# A minibinder against the Skunavirus HNH endonuclease

The starting design is a 64-residue minibinder that lays two helices and a trailing loop against strands and loops near the N-terminus of its target, an HNH endonuclease from Skunavirus.

Starting design: MTKIEEIINRLAILLPELFRAAARYKALKAAGADSKEIDEGRDRLYDTQRIIRMLMRELPREEQ

Target: MFKIYKEKYVVYDNGDVYIIGTKEVRKLKPWVTNSDYKQVNINRKSEYLHRVIIEAFRGKSDMQVDHIDGNKNNNTLKNLQYLTQQENTAKSIGYKVEYDGKVYNSMAALARELGMSAAGVRKQFQRSGFLRGKEIIKK

Backbone model:
Amino acid sequence: MFKIYKEKYVVYDNGDVYIIGTKEVRKLKPWVTNSDYKQVNINRKSEYLHRVIIEAFRGKSDMQVDHIDGNKNNNTLKNLQYLTQQENTAKSIGYKVEYDGKVYNSMAALARELGMSAAGVRKQFQRSGFLRGKEIIKK
Amino acid sequence: MTKIEEIINRLAILLPELFRAAARYKALKAAGADSKEIDEGRDRLYDTQRIIRMLMRELPREEQ
Repeated sequence: MFKIYKEKYVVYDNGDVYIIGTKEVRKLKPWVTNSDYKQVNINRKSEYLHRVIIEAFRGKSDMQVDHIDGNKNNNTLKNLQYLTQQENTAKSIGYKVEYDGKVYNSMAALARELGMSAAGVRKQFQRSGFLRGKEIIKK
Repeated sequence: MTKIEEIINRLAILLPELFRAAARYKALKAAGADSKEIDEGRDRLYDTQRIIRMLMRELPREEQ
């Protein structure tokens, strides 16, 4: 399945993008920066490939784009969804964690046990994976 | 069948042909093929490309 995008691009639901210009016909070759997201040039601007794919098939939205399987290299349409900020936050923290030999239902549950803010605990986890010298392990 | 559906169906047939023609033209040039073969490959690519670009212009902007 394909869509025409910004007049001269053909976008496929498998994540392939072609340019069909007056002077060139080619498949776009994505690149990856330090963010691990694939990018392509669209009208001489760098765009995230996941944004190009989902916008072509489902329209523009200011919602965040989520990779359903967590693989940033998988930009097939079926692996992409729009999420609200609340849904995206819930997904990133909707896992159990182990800390100091005990399993908690969420990072927020760990934070409550320690008398710390959930945001502070998540920040320390993202920075180092440790809190007060002990490892936080995703389950 | 609506006019939009007819255009999309024609594009679905022609797009694979365009990409094959583009790959062939590139391969002929890279291989240093005879000038007649290169010219024929270019002409087939450009003829298909012109038809596809015409069909793409016929689609409403909201289909893009």

On binder helix 1, I8, L11, A12 and L15 gather around target F2, while L18, F19 and A22 cover target V25 and its surroundings. Helix 2 sets I52, R53 and M56 against target I20, and the trailing loop reaches target I4 and E7.

All structures and changes in binding described here are computed, and none has been checked by experiment. Each variant is compared with its parent, the best design up to that point.

## 1. L11I+A12W+F19W

Predicted binding is much weaker with L11I+A12W+F19W. In the parent, L11 and A12 rest on target F2, and F19 on target Y12, Y18 and V25. The variant cannot be placed reliably on the target. The tryptophans may be too bulky, though no single edit can be blamed.

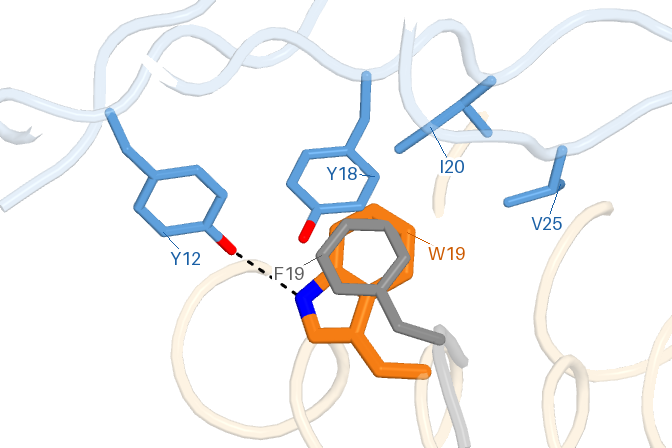
F19W beside target Y12, Y18, I20 and V25, with the old side chain gray, the new one orange and target residues blue. In every panel, a dashed line is a polar contact in that particular model; the discussion ignores those that don't recur across predictions.

## 2. F19L+A22S+I52Y

F19L+A22S+I52Y ranks far worse than the parent, and no dependable binding mode emerges. The edits remove the ring at binder position 19, put a hydroxyl where A22 meets target V25, and enlarge the residue facing target I20. Any of these could disturb the hydrophobic packing.

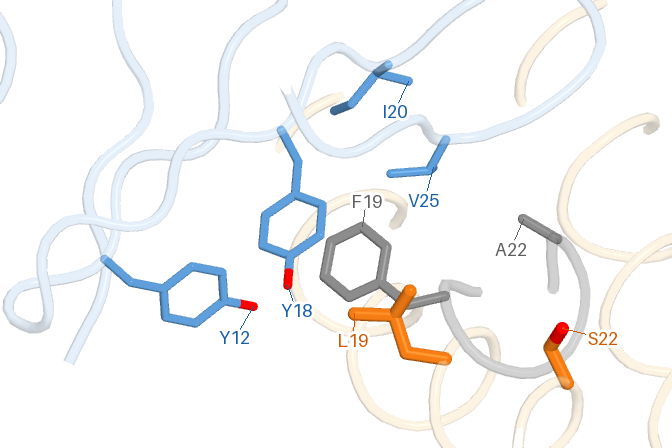
F19L and A22S with target Y12, Y18, I20 and V25.

## 3. L15S

L15S alone is predicted to be strongly deleterious. The parent's leucine lies against target F2 and V10, whereas the serine variant has no well-defined position on the target. A small polar side chain probably leaves this central nonpolar patch uncovered.

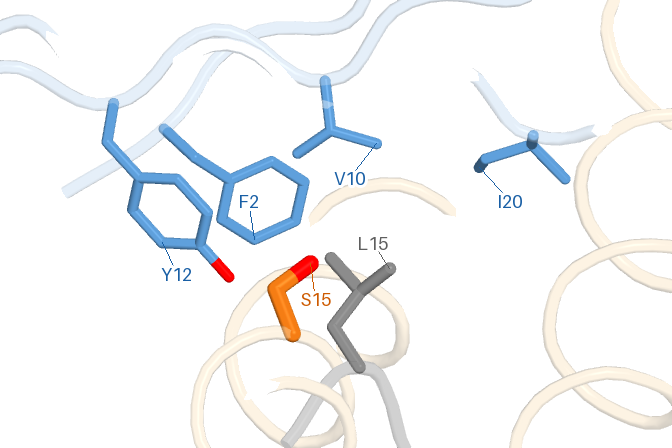
L15S with target F2, V10, Y12 and I20.

## 4. M56I

With M56I, predicted affinity increases greatly, and the variant becomes the parent. Methionine reaches from helix 2 to target I4, K8 and I20, while isoleucine sits on target I4 and E7. The shorter, less flexible side chain may fit more snugly beside I4.

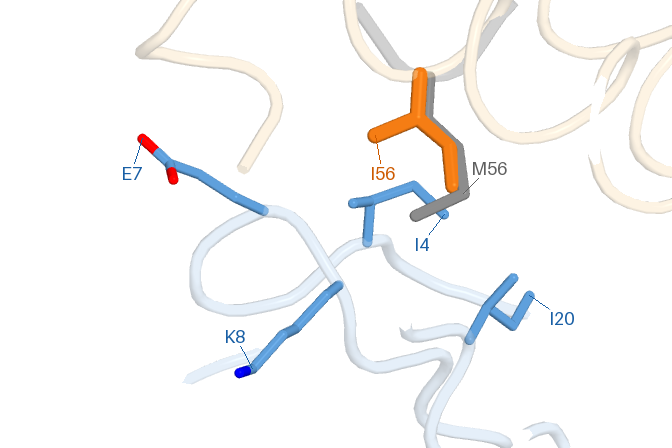
M56I among target I4, E7, K8 and I20.

## 5. Q64V

Q64V ranks far lower and is dropped. The glutamine at the end of the binder's loop leans on target I4, but valine finds no lasting contact. It may be too short to hold the tail in place, although that only partly explains so large a loss.

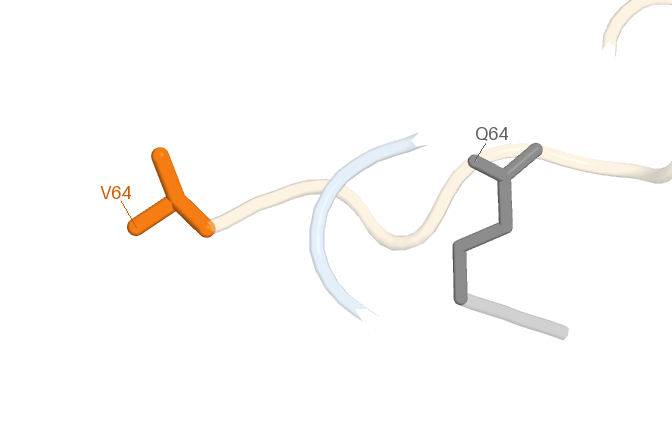
Q64V, with the old binder laid onto the new pose and no target residue near enough to draw.

## 6. I8Y

Predicted binding is stronger with I8Y, which is carried forward. Isoleucine on helix 1 touches only target F2. Tyrosine extends across target F2, K3 and I4 and hydrogen-bonds to the I4 backbone, so its ring and hydroxyl both appear to suit this strand. Elsewhere, binder A12 regains contact with target F2, and binder Q64 shifts from target I4 to E7.

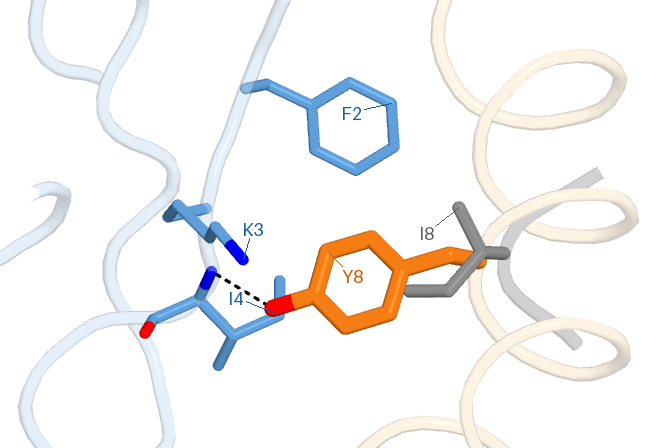
I8Y alongside target F2, K3 and I4.

## 7. I56V

I56V is predicted to be neutral, so the parent keeps I56. Valine meets the same target residues, I4 and E7, suggesting that either β-branched side chain serves. Binder R53 loses its hydrogen bond to the target I20 backbone and its contact with target G21, at no evident net cost.

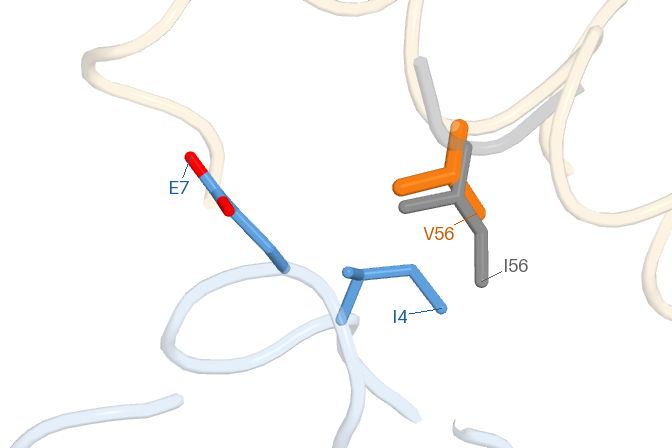
I56V next to target I4 and E7.

## 8. L18A+Y46R+Q49L

L18A+Y46R+Q49L ranks higher, and all three edits pass into the parent. Binder position 49 gives up a hydrogen bond to the target G21 backbone, and its leucine spreads along target K23, E24 and V25. Binder A18 only grazes V25, where L18 covered target I20 and V25. R46 brushes target T22, whereas Y46 had no stable partner, and binder R53 stops packing against target G21. The broader packing of L49 is a plausible source of the gain, but no variant isolates it.

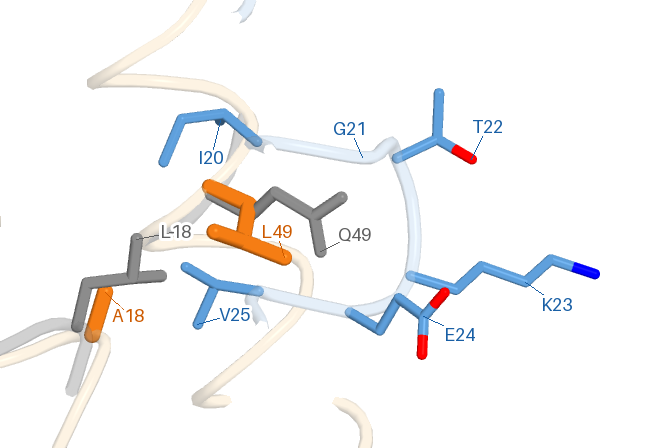
Q49L and L18A with the target stretch from I20 to V25.

## 9. L45D

Predicted affinity decreases with L45D. The leucine on helix 2 only skims target K23 and E24, and aspartate makes no persistent contact. Binder L49 also loses target V25, while binder I52 settles onto target I20. A negative charge near E24 may be unfavorable, or the shifted packing may be responsible.

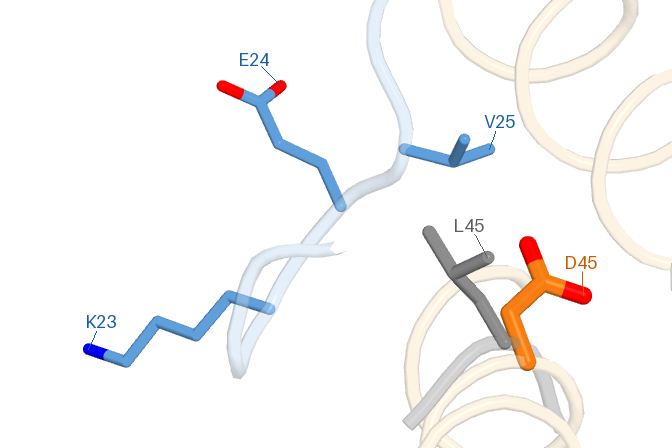
L45D near target K23, E24 and V25.

## 10. L11K+F19I+E63R

The combination L11K+F19I+E63R is predicted to be highly deleterious and yields no trustworthy model of the complex. Lysine brings a charge to where L11 covers target F2 and I4, and isoleucine replaces the ring facing target Y12, Y18 and V25. These seem likelier causes than the loop edit, since binder E63 hardly reaches target I4.

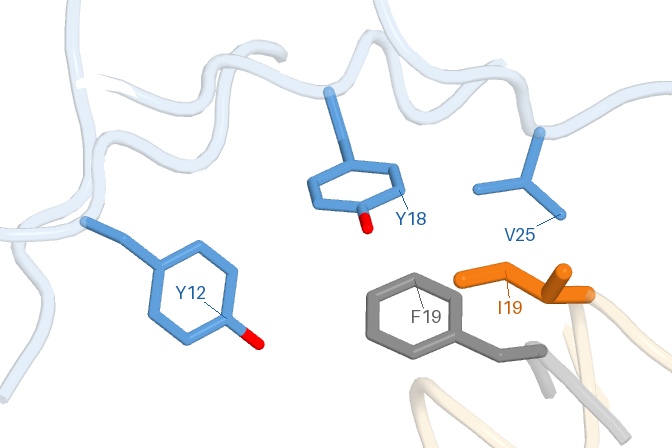
F19I with target Y12, Y18 and V25.

## 11. L11I+L15N+I52M

L11I+L15N+I52M ranks much lower than the parent. Binder I11 keeps target F2 but loses I4, and N15 trades packing against target F2 and V10 for a hydrogen bond to target Y12, which binder F19 no longer touches. Closer contact between M52 and target I20 does not compensate, nor do new backbone hydrogen bonds from binder Q64 to target K6 and E7. As with L15S, polarity at position 15 is a likely problem.

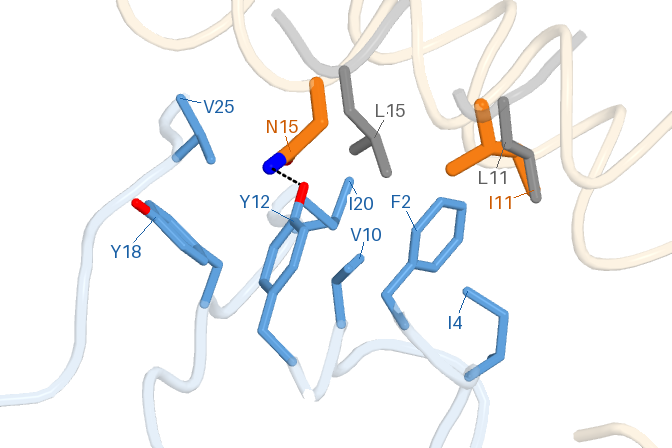
L15N and L11I amid target F2, I4, V10, Y12, Y18, I20 and V25.

## 12. A12Y

A12Y leaves predicted binding essentially unchanged and is not kept. Like alanine, the tyrosine rests on target F2 and finds no further partner, so the extra bulk appears to add little.

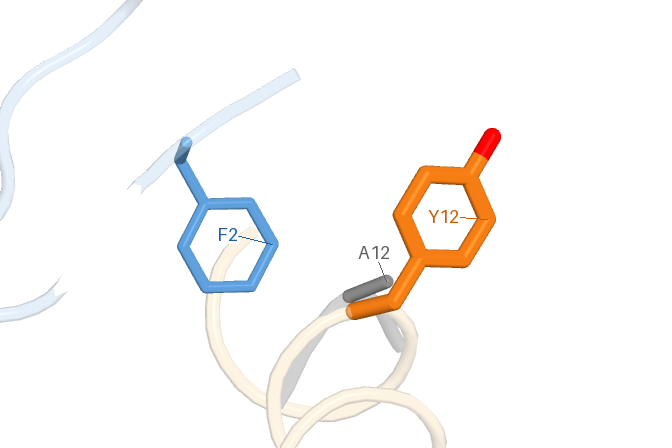
A12Y beside target F2.

## 13. Y8I+A18L+I56M

Y8I+A18L+I56M restores three starting residues, and predicted affinity decreases sharply. Binder I8 scarcely meets target F2 and lacks the tyrosine's backbone hydrogen bond. M56 returns to target I4, K8 and I20, and L18 picks up target V25 as L49 loses it. Binder R53 and Q64 recover some earlier contacts, without rescuing the variant. The result agrees with the separate gains from I8Y and M56I, but leaves the effect of A18L unresolved.

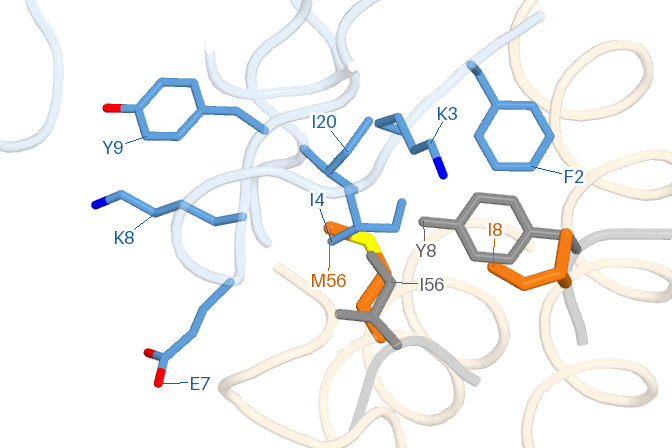
I56M and Y8I with target F2, K3, I4, E7, K8, Y9 and I20.

## 14. L45N+R53T+Q64H

Predicted binding is weaker for L45N+R53T+Q64H. The parent's R53 hydrogen-bonds to the target G21 backbone and lies against T22, whereas threonine only brushes target I20. H64 lets go of target E7. These losses probably outweigh a new hydrogen bond from N45 to the target K23 backbone and new packing of binder R61 against E7.

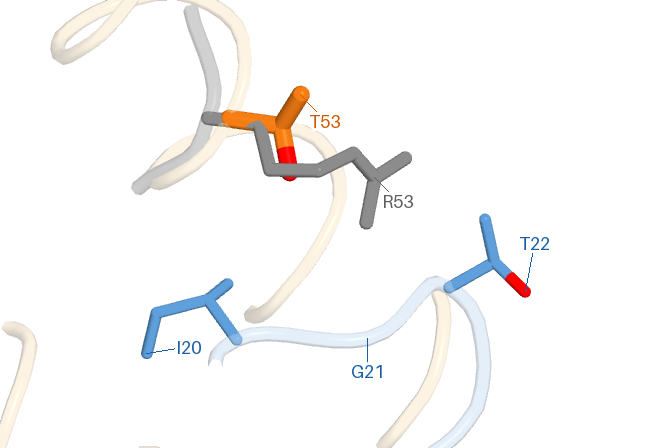
R53T near target I20, G21 and T22.

## 15. A12R

A12R ranks about level with the parent, which stays in place. Arginine retains alanine's contact with target F2, perhaps through its nonpolar stem while the charged tip faces solvent.

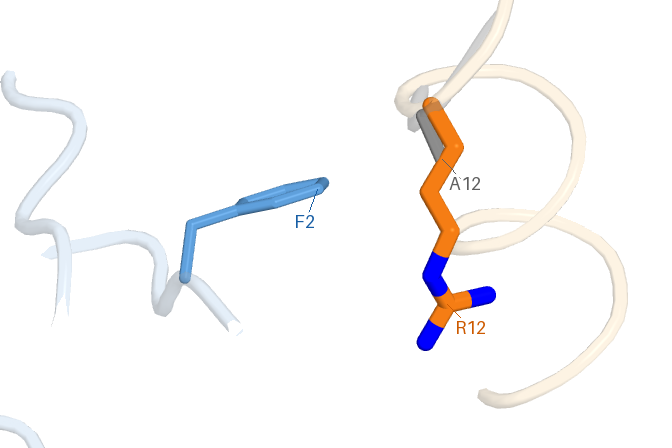
A12R beside target F2.

## 16. A12D

A12D is predicted to be neutral and is not adopted. Aspartate also keeps the contact with target F2. Tolerance of an aromatic ring and of either charge suggests that binder position 12 lies at the exposed rim of the interface.

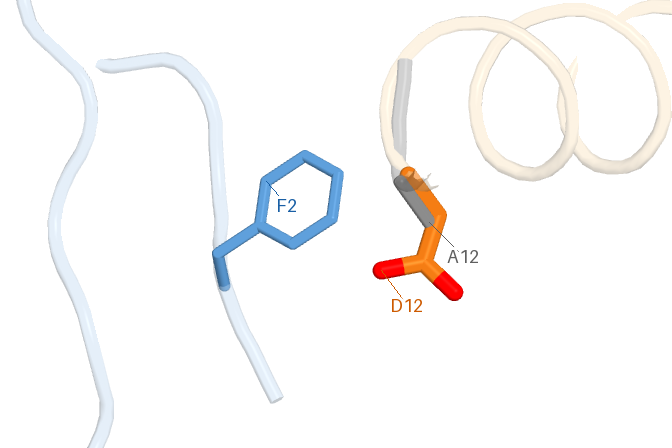
A12D beside target F2.

## The best design and what the predictions favor

The best design is variant 8, which carries I8Y+L18A+Y46R+Q49L+M56I relative to the start. It ranks far better than the starting design, and its interface is modelled with confidence.

Final design: MTKIEEIYNRLAILLPEAFRAAARYKALKAAGADSKEIDEGRDRLRDTLRIIRMLIRELPREEQ

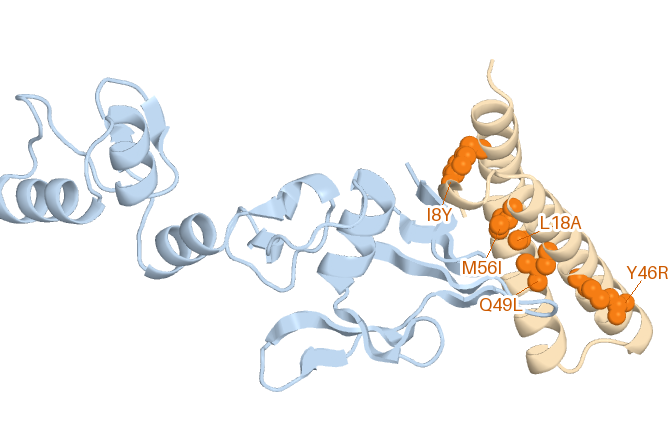
The final complex, with the target pale blue, the binder pale orange and side chains that differ from the start as orange spheres.

The predictions favor a hydrophobic binder face over the target's strands, edged with hydrogen bonds to the target backbone. The clearest support is for tyrosine at binder position 8 along target F2 to I4, leucine at 15 over target F2 and V10, a compact isoleucine or valine at 56 beside target I4, and glutamine over valine at 64.

Evidence from combined edits is less direct. It favors binder L11 on target F2 and I4, F19 against target Y12, Y18 and V25, L49 along target K23 to V25, and R53 reaching the backbone of the target loop at G21. Binder position 12 accepts every replacement tried, without gain.

The predictions argue against a polar residue at binder position 15, aspartate at 45 and methionine at 56. Replacing binder L11 or F19 also looks risky, since every variant that does so ranks far lower, though always alongside other edits.